# A minibinder against a DUF7352 protein

The target was a DUF7352 domain-containing protein from Agrobacterium.

Target sequence: MAIAVHKQSIDLNKDVQSDSTVTLKLPPWSEILAIAEQEVGSGRLAVWYRCNPGLPSDCDRTIHVVGIGHPCPPKVKARYISTILLHGGSLVLHFFEEAA

Starting binder sequence: LSYKYVSKFFKSEASKRILVKYADKEEFYGNSDKIVDDIVDDIMKNLKVDVSEKELKEAFRKSIKLLYFLAVQLKAESQ

Co-folded model of the target and the binder:
């Protein structure tokens, strides 16, 4: 079984729900590696993950987008992924994956 | 937000104060049109821009969720 690193995109303006979450569809047993702005200034984020590319991307994974001053999910319910600095560091967003 | 608008917006203390004023979810989204209008008015008055007022308003409306994240951040940083 070949394991690969694949990428999906998040558009922060379109994909973030009112509860500050994003749902990604990934293959079963995928490991989210990082989230970052691939092209600086674009507002489009890349999500990299390890996966078996032979499996269908039909598992929902919930990511919390947490800004400074916003509520953060408790540690027991969410795993930290990464922090991104937007607009030269003027806006800071933290990303956590909700635990299953 | 396009690169040109973003760099000019983040230089404006008046626009930052507008965001801090509405740094509550219901207040922000209940006043989103006014917030965008006030920010765009500040930019058009105080900065040299090469896009129309209409284009600038549309750009900020498309980024409204990022503006909300920024509003709450700016309020937290001011305290």
């Amino acid at each position: 079984m070949a394991i690969a690193v694949h990428k999906q995109s998040i558009d922060l303006n379109k994909d973030v729900q009112s509860d500050s979450t994003v749902t990604l569809k990934l293959p079963p047993w995928s490991e989210i590696l990082a989230i970052a702005e691939q092209e600086v200034g674009s507002g489009r984020l890349a999500v990299w993950y390890r996966c078996n590319p032979g499996l269908p991307s039909d598992c929902d994974r919930t990511i919390h987008v947490v800004g400074i001053g916003h509520p953060c999910p408790p540690k027991v319910k969410a795993r930290y992924i990464s922090t991104i600095l937007l607009h030269g560091g003027s806006l800071v967003l933290h990303f956590f994956e909700e635990a299953a | 937000l396009s690169y040109k608008y973003v760099s000019k917006f983040f230089k404006s203390e008046a626009s930052k104060r507008i965001l801090v004023k509405y740094a509550d979810k219901e207040e922000f989204y209940g006043n989103s049109d006014k917030i965008v209008d006030d920010i765009v008015d500040d930019i058009m008055k105080n900065l040299k821009v090469d896009v129309s007022e209409k284009e600038l308003k549309e750009a900020f409306r498309k980024s409204i969720k990022l503006l909300y994240f920024l509003a709450v951040q700016l309020k937290a940083e001011s305290q």

All structures and binding changes described here were predicted by computation, not measured.

## Binder helix 4 and the target's 60s and 90s stretches

The first candidate swapped Y to L at position 68 and V to T at position 72, both in helix 4. Binder Y68 had only grazed target H70, while V72 rested against target G69 and H70. The predicted verdict was a greatly impaired binder compared with the starting design, which remained the baseline. The variant could not be placed reliably on the target, so there were no new contacts to read.

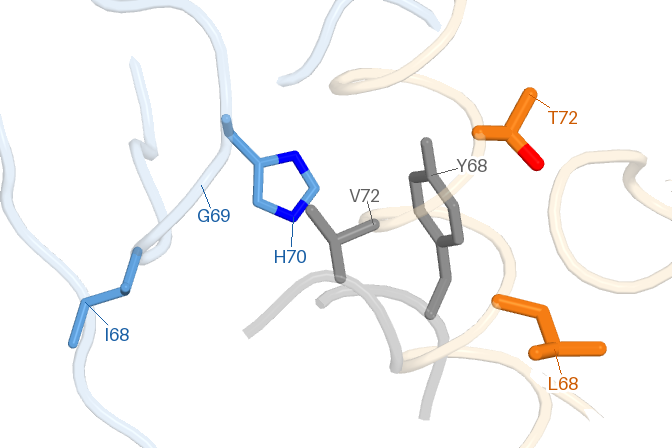
V72T and Y68L laid onto the baseline pose near target I68, G69 and H70, with old side chains gray, new ones orange and target residues blue. The close-ups each come from a single predicted structure, whose polar contacts are dashed; a bond that most other predictions lack is treated as absent in the text.

Next came F to Y at position 10, S to A at 63 and Q to L at 73. From helix 1, F10 had leaned on target H87 and S90, while S63 brushed target N13. Q73 had lain against target I68 and L91 and hydrogen-bonded to the backbone of S90 and V92. Looking at all three, the predicted verdict was strongly unfavorable, with no trustworthy pose. Leucine cannot make glutamine's side-chain hydrogen bonds, a plausible cost, though that swap was not isolated.

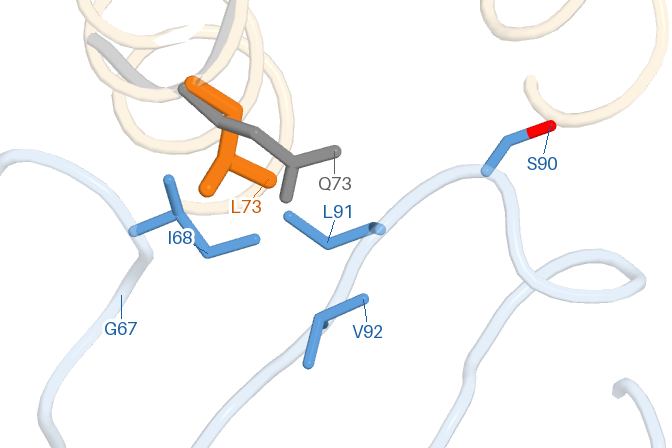
Q73L laid onto the baseline pose among target I68, S90, L91 and V92.

Another candidate swapped K to G at position 65 and L to I at 66. K65 had hydrogen-bonded to the target backbone at N13 and V16, and L66 had touched target L12 and L91. Carrying both, the binder was predicted to be about as strong as the baseline, which stayed. Both new residues bonded to target N13 through their backbones, I66 kept L12, and binder F10 and F69 picked up target L91. Those contacts may have offset the missing lysine.

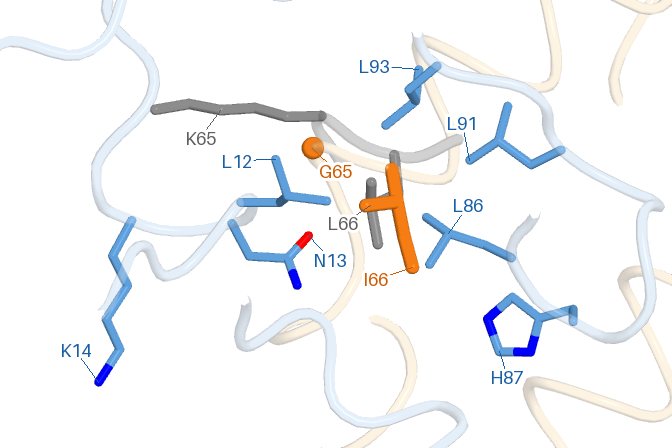
L66I and K65G beside target L12, N13 and L91.

L to P at position 66 was then paired with Q to L at 73, replacing the leucine against target L12 and L91 and the glutamine bonded to target S90 and V92. With these swaps, binding was expected to fall far below the baseline. No dependable pose emerged. Proline could have distorted helix 4, compounding the loss of the glutamine's amide.

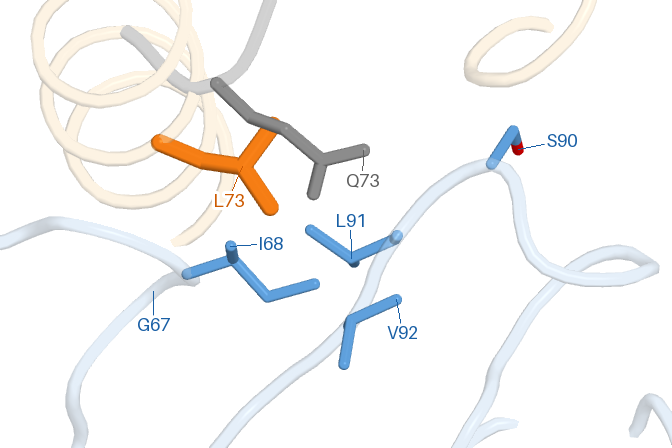
Q73L with target I68, S90, L91 and V92.

## The binder's periphery and the helix 4 face

The next candidate swapped L to G at position 1 and S to A at 63. L1 had no lasting target contact, and S63 just reached target N13. The computed call was that binding was sharply down, with no reliable placement. The contacts did not explain this, but S63A had also accompanied Q73L earlier, a reason for caution in blaming that loss on position 73.

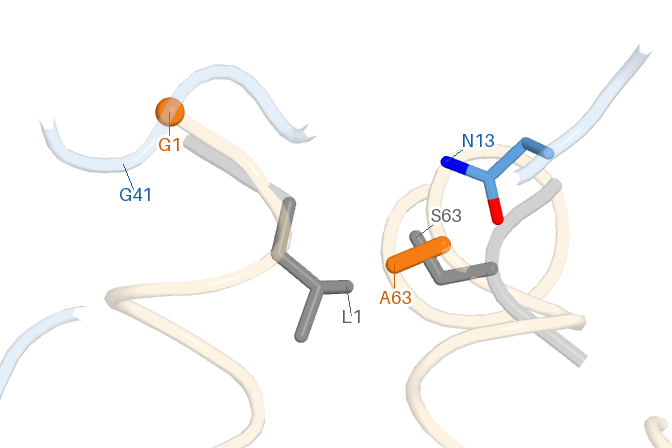
S63A and L1G with target N13 and G41.

K to S at position 25 came with L to F at 66 and Y to F at 68. From helix 3, K25 had bonded to the backbone of target S18; L66 had met target L12 and L91, and Y68 had skimmed target H70. Owing to the combination, the modelled complex weakened greatly and had no clear pose. Crowding at 66 or loss of the lysine's bond could have contributed.

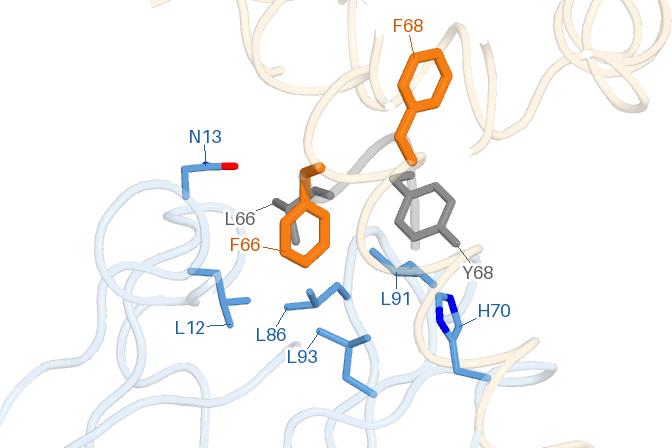
L66F and Y68F laid onto the baseline pose near target L12, H70 and L91.

Then came K to Y at position 62 and Q to W at 73. K62 had made only glancing contact with target N13, whereas Q73 had held the target backbone at S90 and V92. The predicted verdict was a severely impaired binder, without a credible pose. A bulky indole probably fitted poorly where a slender amide had met the target's strand.

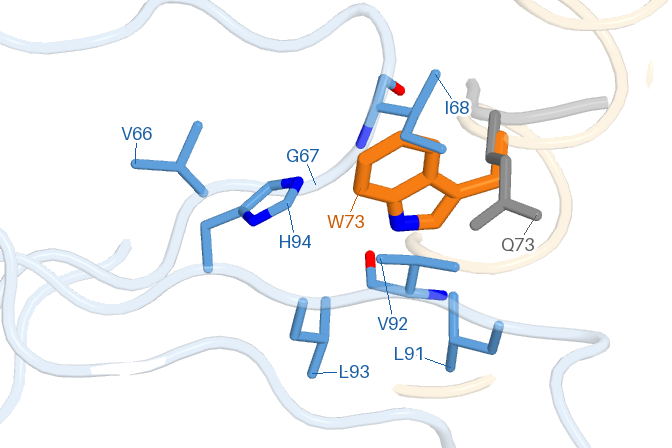
Q73W laid onto the baseline pose near target I68, L91, V92 and L93.

Another candidate swapped K to I at position 65, F to L at 69 and V to L at 72. K65 had bonded to target N13 and V16, F69 had covered target V65, H70 and L93, and V72 had sat on target G69 and H70. Taken together, the swaps were predicted to be highly unfavorable, and the placement was uncertain. All three replacements were hydrophobic, suggesting that greasiness alone did not satisfy this surface.

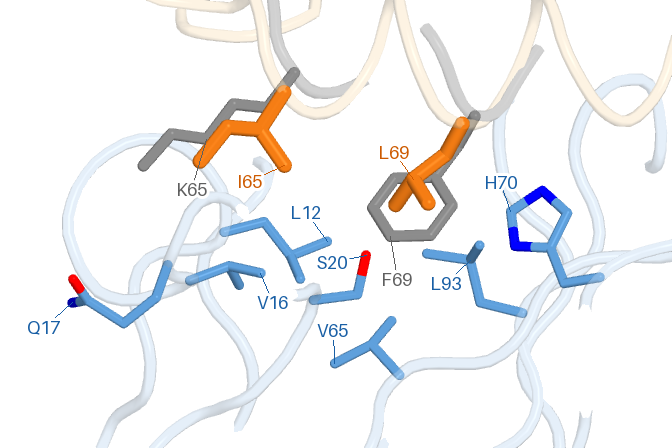
F69L and K65I among target V16, V65, H70 and L93.

## Around target S18, H87 and S90

K to W at position 25 was tried with L to H at 70. K25 had bonded to target S18, and L70 had rested on target L91. Carrying these, the binder was predicted to be little different from the baseline, and neither was kept. W25 lay against target S18, while the new histidine bonded to the backbone of target S90. Binder S7 gained a bond to target H87 as K65 lost its bond to target N13, so gains and losses perhaps cancelled.

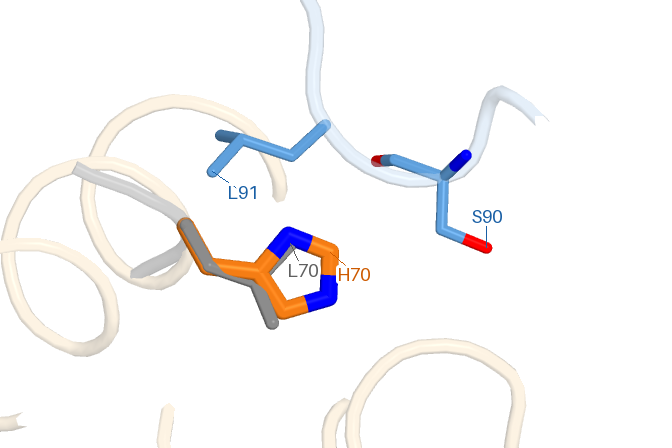
Binder L70H beside target S90 and L91.

The next swaps were F to Q at position 10 and K to N at 25, replacing the ring on target H87 and S90 and the lysine bonded to target S18. Once both were made, binding was expected to decrease from the baseline. Q10 hydrogen-bonded to target H87, but N25 made no lasting contact, and binder L66 lost target L91. The new bond apparently could not cover the missing ring and the shorter reach at 25.

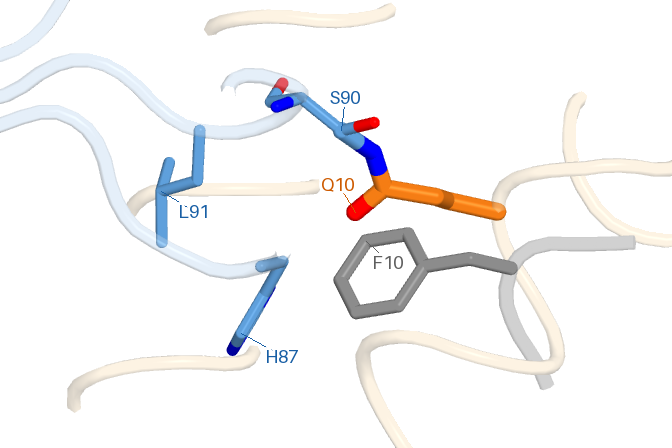
F10Q with target H87, S90 and L91.

## The target's N13 loop and V65 patch

K to F at position 65 came with F to S at 69. The lysine had bonded to target N13 and V16, and the phenylalanine had covered target V65, H70 and L93. Here the computed call was that binding was down. Binder F65 reached target V16, S20 and V65, while S69 made a backbone hydrogen bond to target H70. A ring one helical turn away seemed an incomplete substitute for one at 69.

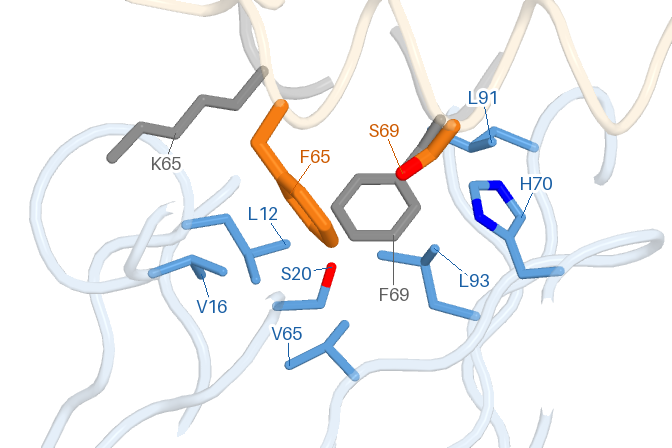
K65F and F69S near target V16, S20, V65, H70 and L93.

Another candidate swapped S to Y at position 63 and K to N at 65. S63 had grazed target N13, and K65 had bonded to the target backbone there and at V16. With this pair, the modelled complex stayed about as stable as before, and the baseline stood. Y63 settled against target N13, while N65 only brushed that loop. Again, the lysine's bonds appeared replaceable.

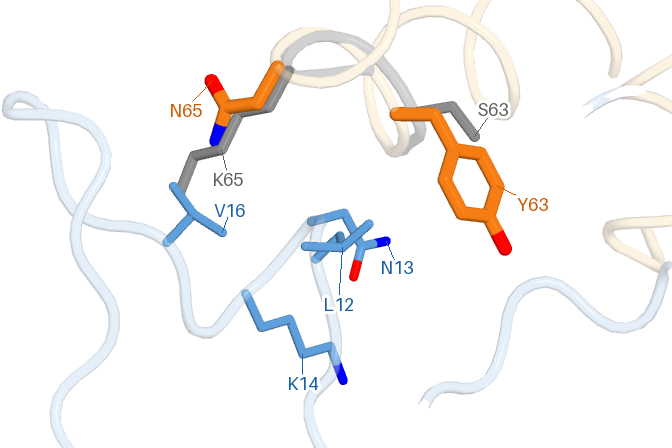
K65N and S63Y beside target L12, N13, K14 and V16.

F to A at position 69 and V to L at 72 altered the ring over target V65, H70 and L93 and the valine on target G69 and H70. The predicted verdict was a much poorer binder, with no dependable pose. Alanine probably left the ring's site unfilled, although the larger residue at 72 might also have interfered.

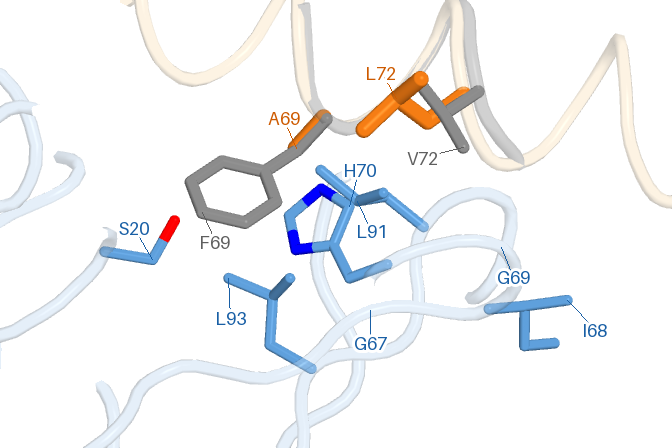
F69A and V72L near target G69, H70 and L93.

S to Y at position 63 returned alongside E to D at 77; the old residues had scarcely reached target N13 and I68, respectively. For this pair, the binding prediction was strongly unfavorable, and no convincing pose formed. Y63 had been tolerated in other company, which cast suspicion on D77 or the combination, but such faint contacts offered no explanation.

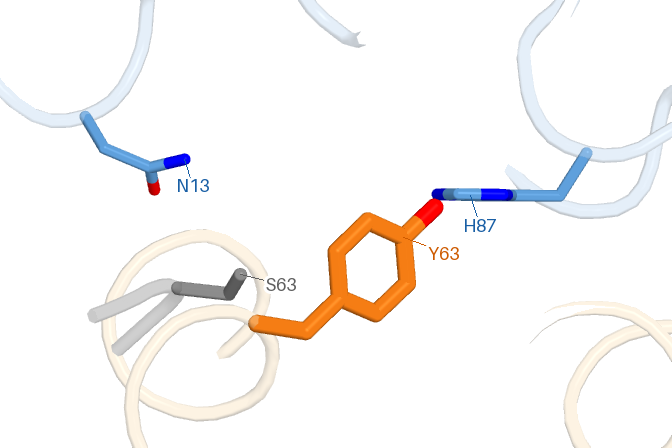
S63Y laid onto the baseline pose near target N13 and H87.

Next came K to Y at position 62 and V to N at 72. K62 had skimmed target N13, and V72 had touched target G69 and H70. Carrying both, the binder was predicted to be stronger and became the baseline. Y62 hydrogen-bonded to target D11 and lay along N13 and K14, while N72 kept only target H70. In helix 1, Y3 gained a bond to the backbone of target G43, and S7 one to target H87. Tyrosine's ring and hydroxyl plausibly suited the polar loop, though neither swap was tested alone.

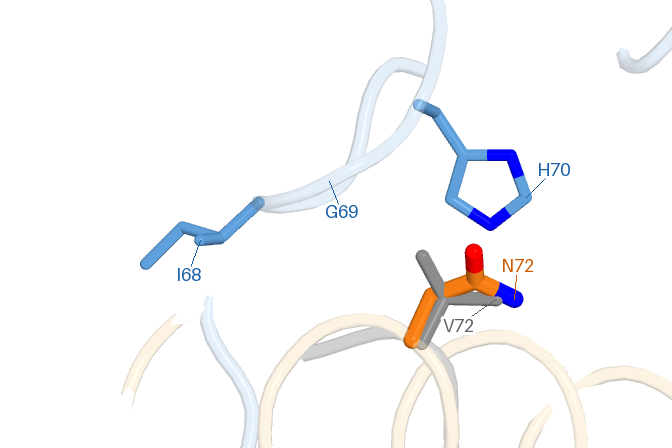
V72N beside target I68, G69 and H70.

## The target's H87 and H70 loops

On this baseline, K to Y at position 11 was combined with K to N at 25. K11 had leaned on target H87, and K25 had bonded to target S18. With both in place, binding was expected to decrease steeply. Y11 touched target H87, G88 and S90 and bonded to the backbone of the first two. However, N25 hardly reached target S18, and binder Y3 lost target S42 and G43. The local gains may have cost more elsewhere than they repaid.

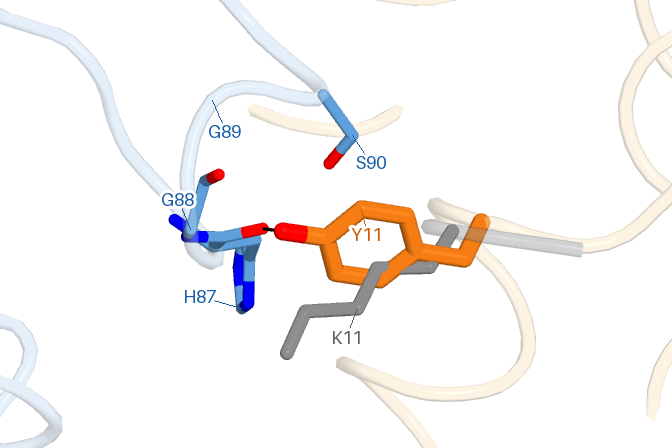
K11Y against target H87, G88, G89 and S90.

L to D at position 1 came with N to V at 72. L1 had no regular partner, and N72 had rested on target H70. The computed call was that binding was far down. V72 regained target G69 and D1 brushed target R44, but binder F10 lost target H87 and L91, and K11 also lost H87. Since the starting design had accommodated valine, the aspartate may have unsettled helix 1.

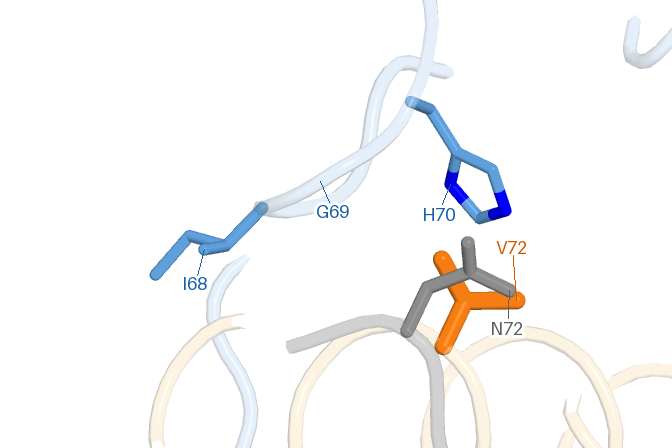
N72V near target I68, G69 and H70.

Another candidate swapped S to Y at position 63, L to Q at 66 and F to Y at 69. S63 had grazed target N13, L66 had touched target L12 and L91, and F69 had covered target V65, G67, H70 and L93. Owing to these swaps, the modelled complex strengthened, and all three were carried forward. Y63 lay against target N13, and Q66 bonded to target N13 and H87 while retaining L91. Y69 kept the ring's contacts and added hydrogen bonds to target S20 and the backbone of V65. The shared benefit probably came from adding polar partners while preserving most of the packing.

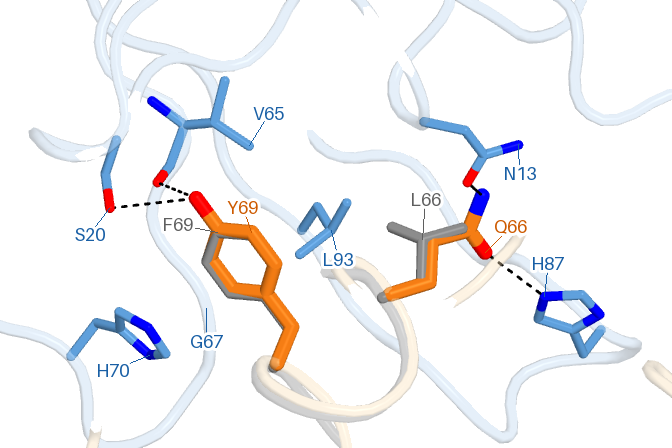
F69Y and L66Q among target N13, S20, V65, H70, H87 and L93.

S to T at position 7 was then paired with N to V at 72. S7 had touched and hydrogen-bonded to target H87, and N72 had sat on target H70. The predicted verdict was an improved binder, and both swaps were kept. T7 preserved the serine's interactions and V72 again reached target G69 as well as H70, although binder K11 lost target H87. Slightly fuller packing may have helped. The same swap at 72 had earlier accompanied a large loss, so its company evidently mattered.

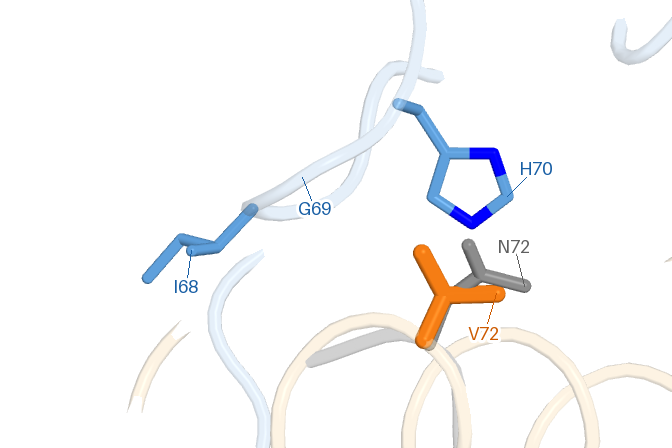
N72V with target I68, G69 and H70.

## The whole interface

That candidate was the best overall, with a confidently modelled interface and far better predicted binding than the start. It carried T7, Y62, Y63, Q66 and Y69, with position 72 back at valine.

Final binder sequence: LSYKYVTKFFKSEASKRILVKYADKEEFYGNSDKIVDDIVDDIMKNLKVDVSEKELKEAFRYYIKQLYYLAVQLKAESQ

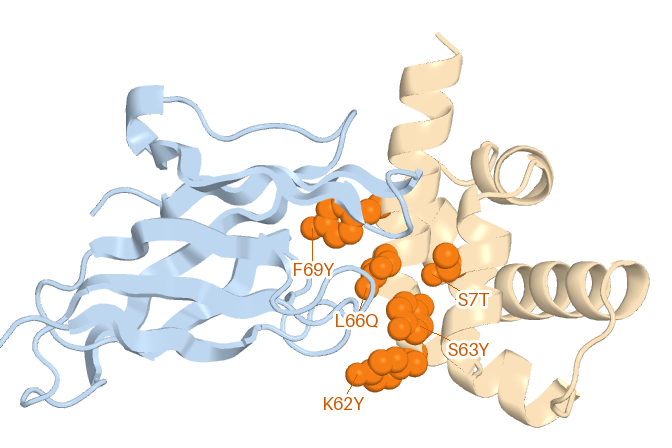
The whole final complex, with the target pale blue, the binder pale orange and side chains that differ from the start as orange spheres.

The predictions favored a helix 4 face that combined packing with hydrogen bonding. That meant an aromatic ring at 69, preferably tyrosine, over target V65, H70 and L93; tyrosines at 62 and 63 along the target's N13 loop; glutamine at 66 bridging target N13 and H87; and glutamine at 73 on the target backbone at S90 and V92. A compact valine at 72 suited target G69 and H70, though asparagine also served. Binder Y3, T7 and F10 gathered around target H87, and a long side chain at 25 reached target S18. Binder position 65 was more forgiving.

The predictions disfavored candidates that removed the ring at 69 or 10, replaced Q73, shortened residue 25, put proline or phenylalanine at 66, or changed L1 or Y68. Because every candidate combined swaps, these were inferred preferences, best supported where several different combinations agreed, as for the ring at 69.